Biochemist: A tryptophan sits on a strand at this site, flanked by a glutamate and an alanine, with an acidic helix nearby. The target is a DUF4240 domain-containing protein from Streptomyces, possibly just one domain of it.

Target: MIDTFWKMVDAQLNELKKAKTADDVIKILGETREGEAFFAGGSGDDVMGALFGAGWSLEWAEADYYWLMKAPDGSQITYIEGDVYRGDKR

Starting nanobody: QVQLVESGGGPVEAGGSLRLSCAASGRTFDIHLMAWFRQAPGKEREFLSVLLVSNGAASIADSVKGRFTMSRDPAKITVYLQMNGLKPEDTAVYYCAAARKGKRGLVGDEEFYNDWGQGTQVTVSS

Computed backbone of the complex, before any changes:
């Protein structure tokens, strides 16, 4: 069971490396509410690194658990302690 | 106490390539992000790229995308800026910078970075 969980996390990170929009990110992680998702892997740096690989830029940061990134299409994702929001939700 | 030392600058002909290095020493465990900036004569410092130290992933500014890439040595806190297709307008002093964990702000702003190197001159002749 535990290795199945980490295989799912790794699969999500691999898909995030191909995400070109904020909507892609929400879809990959699984929308929990309109424009919201949750990354259960525990590492904001892992999400950030995957999105760097997809061509995103880091706009603002406070820590590895609280940041704002901009996609190639100009849409944005806010990351707060595992919660993922479409747009600038600082 | 983080010390950053850039190297690899110098004269180069247009169309040429250079690889800049920035070695970090001291209390490097606290570094979250490392960045390259440059400052051409009479201009403000320009953000070029940022790298996430924990995994080596990097983003490059649109103005130099396709020509410059940022990377790190997997074994140590040394970051690189690979510069290809150099043009006279790339002539500048190039600076390495580091932001510590917990630093808050806009990643393209100078004030976001706690530690700076002395800079290395790149001069591109036509």
């Amino acid at each position: 069971m535990i290795d199945t969980f980490w295989k799912m996390v790794d699969a999500q990170l691999n898909e995030l490396k191909k995400a070109k929009t904020a909507d892609d990110v929400i879809k990959i992680l699984g929308e929990t509410r309109e424009g919201e998702a949750f990354f259960a892997g525990g590492s904001g740096d892992d999400v950030m690194g995957a999105l760097f690989g997809a061509g995103w830029s880091l706009e603002w940061a406070e820590a590895d658990y609280y940041w704002l990134m901009k996609a190639p299409d100009g849409s944005q994702i806010t990351y707060i302690e595992g919660d993922v929001y479409r747009g600038d939700k600082r | 106490q983080v010390q950053l030392v850039e190297s690899g600058g110098g004269p180069v002909e247009a169309g040429g390539s250079l690889r800049l290095s920035c070695a970090a020493s001291g209390r490097t465990f606290d570094i979250h992000l490392m960045a390259w900036f440059r400052q051409a004569p009479g201009k403000e410092r320009e953000f070029l790229s940022v790298l996430l130290v924990s995994n080596g992933a990097a983003s490059i500014a649109d103005s130099v995308k396709g020509r410059f890439t940022m990377s790190r040595d997997p074994a140590k806190i040394t970051v690189y800026l690979q510069m290809n297709g150099l043009k006279p307008e790339d002539t500048a002093v190039y600076y390495c910078a580091a932001a510590r964990k917990g630093k808050r702000g806009l990643v393209g702003d100078e004030e976001f970075y706690n530690d700076w190197g002395q800079g290395t001159q790149v001069t591109v002749s036509s």

Structural biologist: Every structure and binding outcome here is computed, not measured. Numbering runs sequentially along each chain, without an antibody scheme. Swaps are always in the binder, and each variant is compared with the reference, the best design so far.

Biochemist: In CDR2, Val50 grazes the target's Phe52, and Asn55 hydrogen-bonds to the target's Asp45 backbone. Is Val50 to Met with Asn55 to Leu going to bind worse?

Structural biologist: Yes, worse is the prediction. Met50 packs against the target's Phe52 and Leu58, but Leu55 loses the hydrogen bond. Either swap could be responsible.

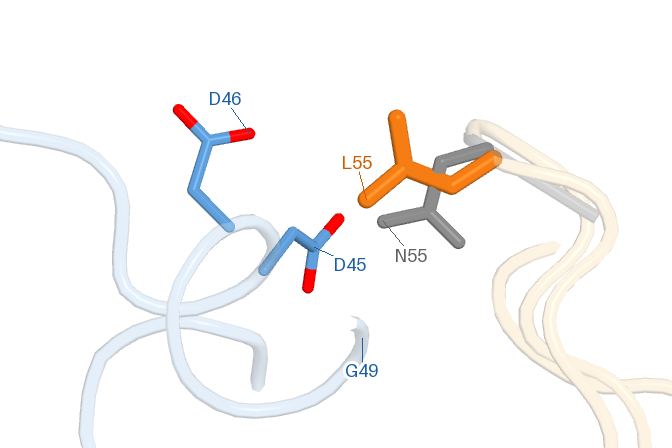
Asn55 to Leu near Asp45, Asp46 and Gly49, with the old side chain gray, the new orange and target residues blue. Here and below, any dashes link polar atoms that lie close in one sampled model; the text counts only contacts that most of the models share.

Biochemist: CDR2's Leu52 rests on the target's helical Asp45 and Met48, while Ala58 brushes its Phe52. Is Leu52 to Phe with Ala58 to Val expected to increase affinity?

Structural biologist: No, a large decrease is expected. No reliable pose emerges; the added bulk may crowd the helix.

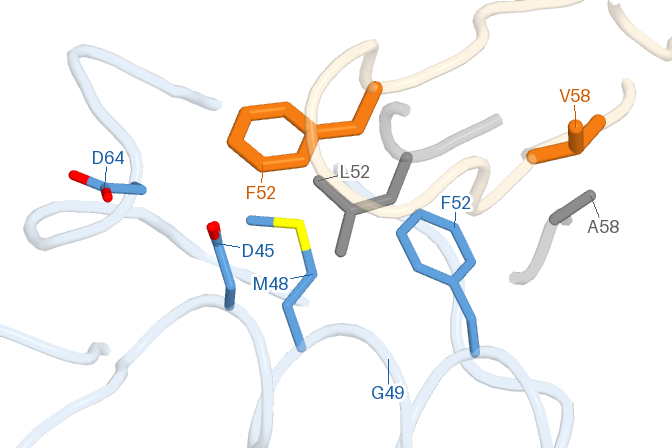
Leu52 to Phe and Ala58 to Val near the target's Asp45, Met48 and Phe52.

Biochemist: CDR3's Gly105 hydrogen-bonds to the target's Ala61, backbone to backbone. Briefly, what should Gly105 to Ser do?

Structural biologist: It is expected to diminish binding greatly, leaving the pose uncertain. Perhaps this spot needs glycine's smallness or flexibility.

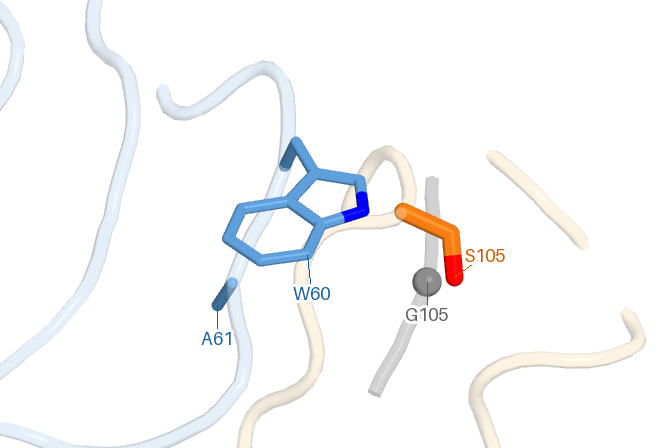
Gly105 to Ser, overlaid on the earlier pose, beside the target's Trp60 and Ala61.

Biochemist: CDR3's Val107 lies along the target's Leu58, Glu59 and Trp60, pairing backbones with Glu59. Is Val107 to Pro likely to reinforce the interaction?

Structural biologist: No, it is likely badly undermined, with no dependable pose. Proline lacks an amide hydrogen, which probably spoils the pairing.

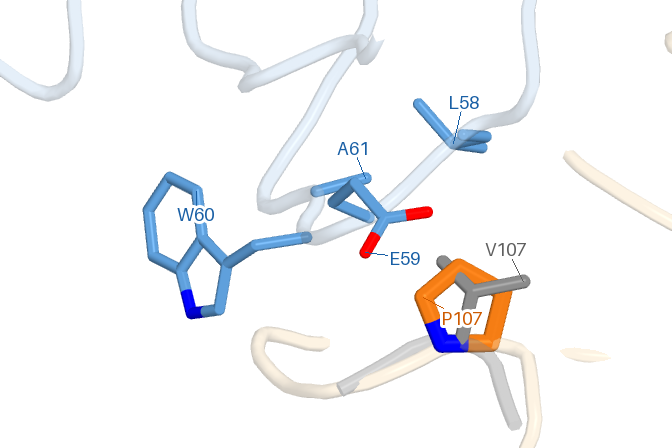
Val107 to Pro beside the target's Leu58, Glu59 and Trp60.

Biochemist: CDR2's Ser59 touches the target's Phe52 and hydrogen-bonds to its Trp56 backbone. Does Ser59 to Val raise, lower or preserve binding?

Structural biologist: It lowers predicted binding sharply, and no convincing pose remains. The missing hydroxyl is a plausible cause.

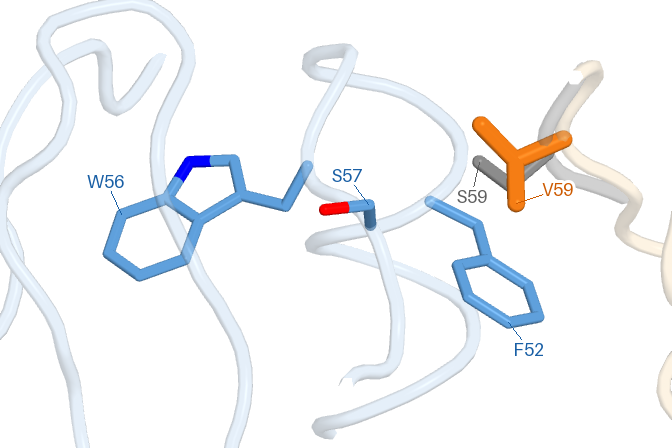
Ser59 to Val near the target's Phe52 and Trp56.

Biochemist: With Leu52 on the helix and Ser59 holding that bond, would Leu52 to Arg with Ser59 to Gly bind less well than the reference?

Structural biologist: Yes, less well in the model. The binder docks differently, with Arg52 against the target's Phe5 and Met8, bonding to its Leu29 and Phe38 backbones. Losing both original contacts may release it.

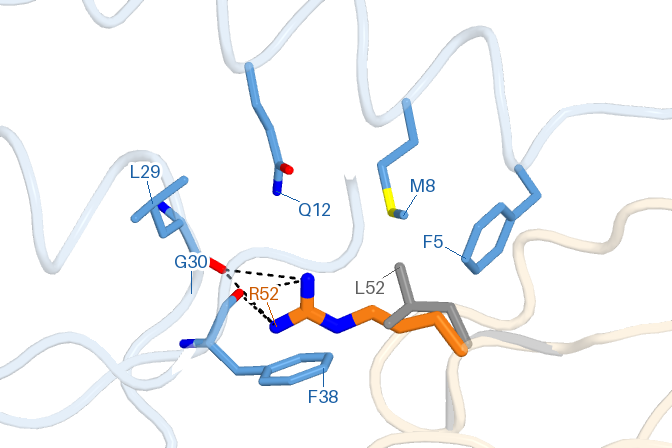
Leu52 to Arg, with the old binder overlaid on the new pose, near the target's Phe5, Met8, Leu29 and Phe38.

Biochemist: CDR1's His32 hydrogen-bonds to the target's Asp45 and touches its Ala63 and Asp64. Is His32 to Trp going to bind worse?

Structural biologist: No, it is predicted to bind better and becomes the reference. Trp32 lacks that bond but extends to the target's Met48 and Ala61, so broader packing probably pays. The binder's Lys101 also gains a salt bridge to Asp64.

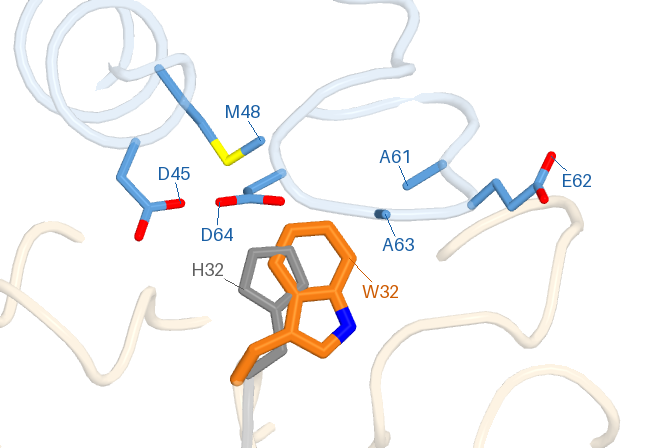
His32 to Trp among the target's Asp45, Met48, Ala61, Ala63 and Asp64.

Biochemist: In CDR3, Leu106 packs against the target's Trp60, and Phe112 against its Ala61. Is Leu106 to Arg with Phe112 to Met expected to increase affinity?

Structural biologist: No, a large decrease is expected. Met112 keeps its contact, while Arg106 only skims Trp60. I suspect the lost hydrophobic packing, though neither swap is isolated.

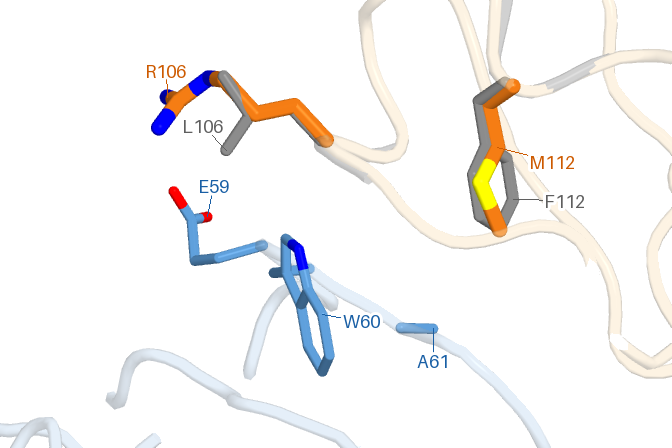
Leu106 to Arg and Phe112 to Met near the target's Trp60 and Ala61.

Biochemist: CDR3's Lys101 now has that salt bridge to Asp64. What is the expected effect of Lys101 to Pro?

Structural biologist: Essentially none, so the reference stays. The bridge disappears, as does the backbone bond from the binder's Gly102 to the target's Glu62. Perhaps these contribute little, or loop stiffening compensates.

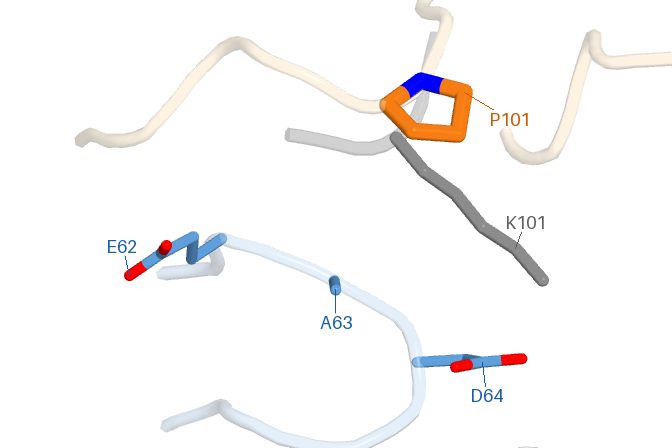
Lys101 to Pro near the target's Glu62 and Asp64.

Biochemist: CDR1's Leu33 contacts the target's Leu58. Is Leu33 to Phe likely to reinforce the interaction?

Structural biologist: No, it is likely much weakened. Phe33 adds the target's Met48, but the binder's Trp32 loses that contact, and the Lys101 bridge and Gly102 bond vanish. The ring may displace its neighbors.

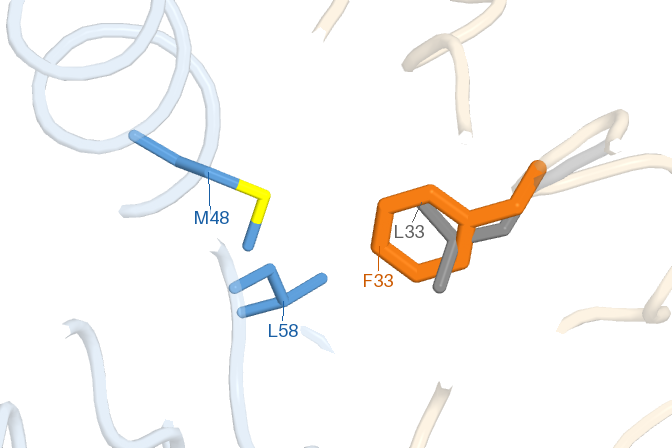
Leu33 to Phe beside the target's Met48 and Leu58.

Biochemist: CDR3's Tyr113 makes no lasting target contact. Does Tyr113 to Trp raise, lower or preserve binding?

Structural biologist: It raises predicted binding and is carried forward. Trp113 also stays off the target. The binder's Trp32 trades Met48 packing for an Asp45 hydrogen bond, Val50 settles against Phe52, and Lys101 against Ala63. The effect seems indirect, perhaps through loop shape.

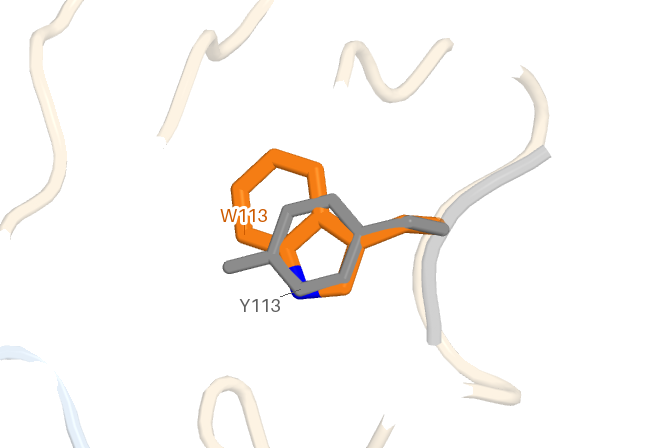
Tyr113 to Trp, with no target residue close enough to draw.

Biochemist: Asn55 now only grazes the target's Asp45 and Gly49. Would Asn55 to Leu alone bind less well?

Structural biologist: No, about as well by prediction, and the reference stays. Leucine also just brushes the helix, so there seems little to lose in this background.

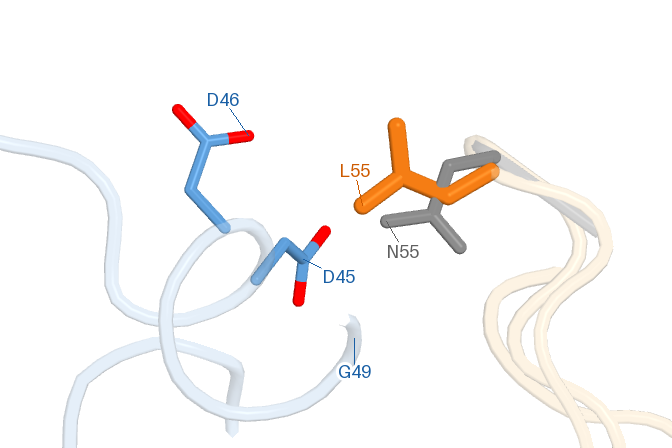
Asn55 to Leu near the target's Asp45, Asp46 and Gly49.

Biochemist: Leu33 now lightly touches the target's Met48 and Leu58, and Gly105 still bonds to its Ala61. Is Leu33 to Val with Gly105 to Phe going to bind worse?

Structural biologist: Yes, far worse in the model. Val33 loses contact and Phe105 loses the backbone bond. Crowding at 105 would fit the serine result, though both swaps may matter.

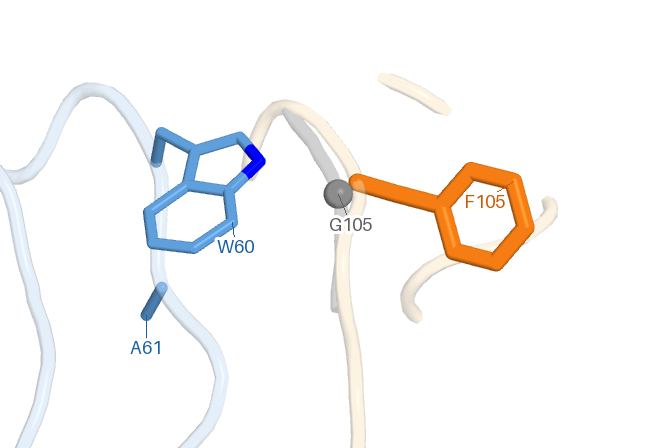
Gly105 to Phe beside the target's Trp60 and Ala61.

Biochemist: Ser59 and Gly105 bond to the target's Trp56 and Ala61 backbones, respectively. Is Ser59 to His with Gly105 to Trp expected to increase affinity?

Structural biologist: No, a steep decrease is expected, without a trustworthy pose. Either ring may be too large.

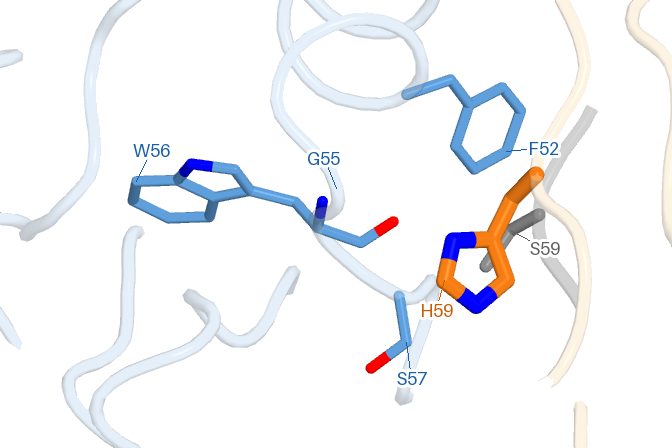
Ser59 to His near the target's Phe52 and Trp56.

Biochemist: In CDR3, Gly102 pairs backbones with the target's Glu62, as Gly105 does with Ala61. What should Gly102 to Asn with Gly105 to Ala do?

Structural biologist: It is expected to diminish binding. Both bonds survive, and the binder's Lys103 adds a backbone bond to Glu62, so contacts don't explain the decline. Loop strain is possible.

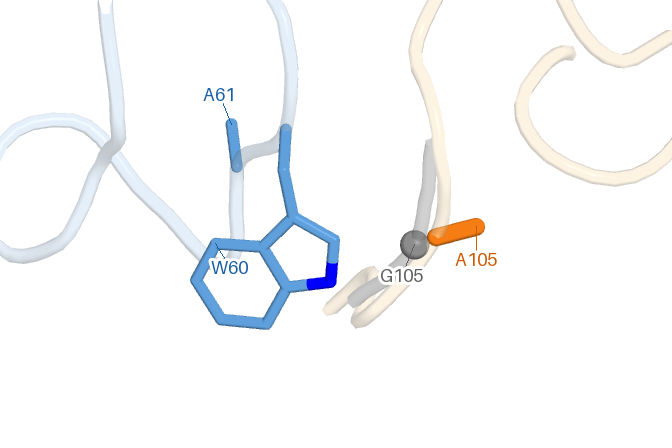
Gly105 to Ala beside the target's Trp60 and Ala61.

Biochemist: Leu52 still rests on the target's Asp45 and Met48, and Ser59 engages its Phe52 and Trp56. Is Leu52 to Gly with Ser59 to Thr likely to reinforce the interaction?

Structural biologist: No, it is likely undermined. Thr59 keeps serine's contacts, but Gly52 hardly reaches the helix, and the binder's Trp32 loses its Asp45 bond. The missing leucine bulk is my suspect.

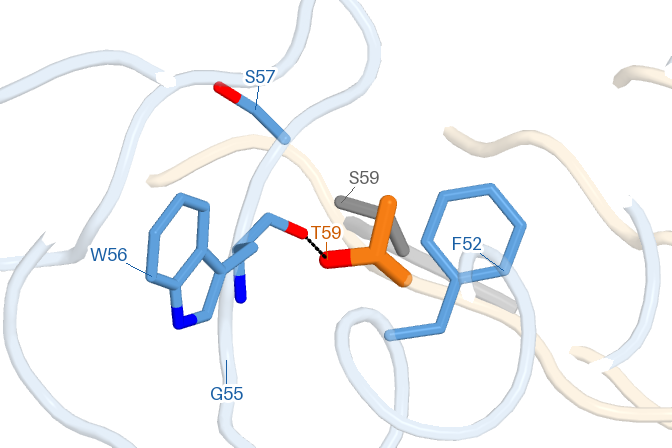
Ser59 to Thr near the target's Phe52 and Trp56.

Biochemist: CDR2's Ser54 hydrogen-bonds to the target's Asp45, and CDR3's Lys103 skims its Ala61 and Glu62. Does Ser54 to Tyr with Lys103 to Arg raise, lower or preserve binding?

Structural biologist: It lowers predicted binding. Arg103 stays peripheral, while Tyr54 leans on Asp45 and bonds to the target's Asp46 instead, possibly a poor exchange.

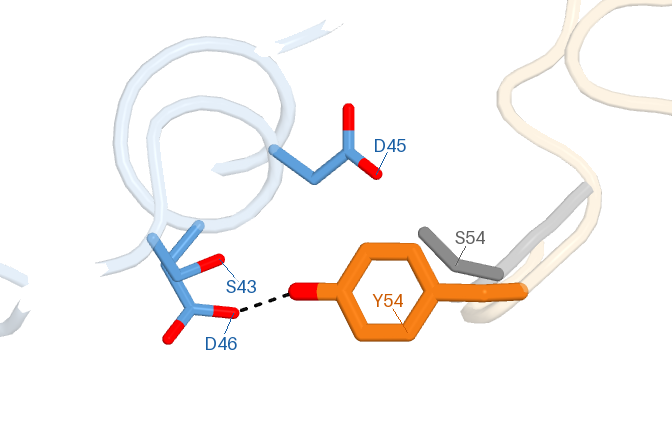
Ser54 to Tyr near the target's Asp45 and Asp46.

Biochemist: Leu52 contacts the target's Asp45 and Met48, and Phe112 its Ala61. Would Leu52 to Ile with Phe112 to Arg bind less well?

Structural biologist: No, it is predicted to bind better, and both swaps stay. Ile52 adds packing against the target's Phe52, Arg112 hydrogen-bonds to the Ala61 and Glu62 backbones, and the binder's Trp32 regains Met48. Arginine plausibly suits this acidic stretch, but the credit can't be divided.

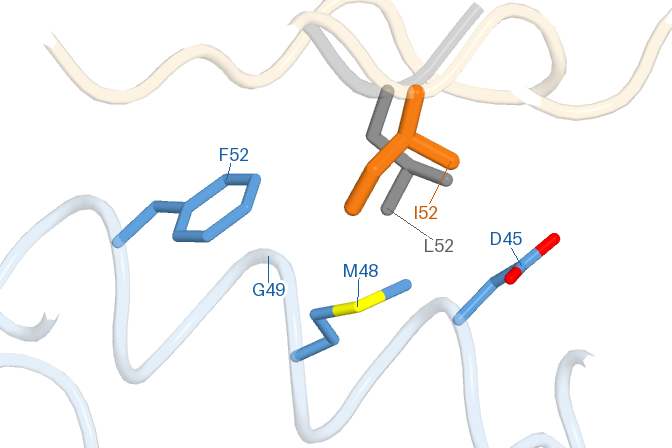
Leu52 to Ile among the target's Asp45, Met48 and Phe52.

Biochemist: Which design is best overall?

Structural biologist: That one, combining His32 to Trp, Leu52 to Ile, Phe112 to Arg and Tyr113 to Trp. It is predicted to bind far better than the start, with a confidently modelled interface.

Final nanobody: QVQLVESGGGPVEAGGSLRLSCAASGRTFDIWLMAWFRQAPGKEREFLSVLIVSNGAASIADSVKGRFTMSRDPAKITVYLQMNGLKPEDTAVYYCAAARKGKRGLVGDEERWNDWGQGTQVTVSS

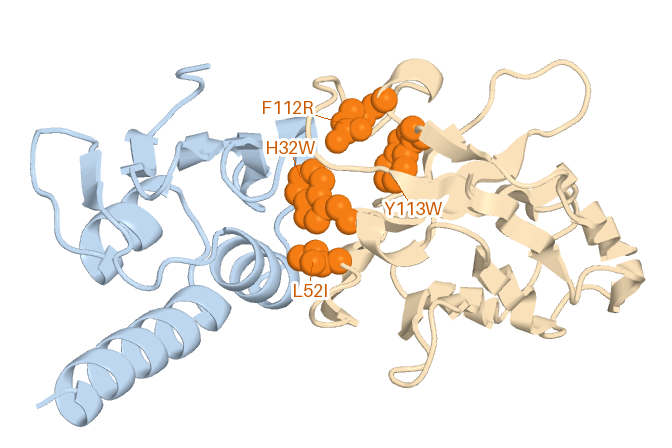
The final complex, target pale blue and binder pale orange, with changed side chains as orange spheres.

Biochemist: So what does this target want?

Structural biologist: Against its helix, the predictions favor a medium aliphatic side chain at binder position 52, small hydroxyl-bearing residues at 54 and 59, and tryptophan at 32 reaching across to the target's Ala61 through Asp64. Along its strand, they favor backbone pairing through the binder's Gly105 and Val107, with Leu106 against the target's Trp60. Arginine at 112 fits alongside Ile52, and tryptophan at 113 seems to help indirectly. Binder positions 55 and 101 look more tolerant. The predictions argue against any side chain at 105, proline at 107, phenylalanine at 33, and losing the hydroxyl at 59.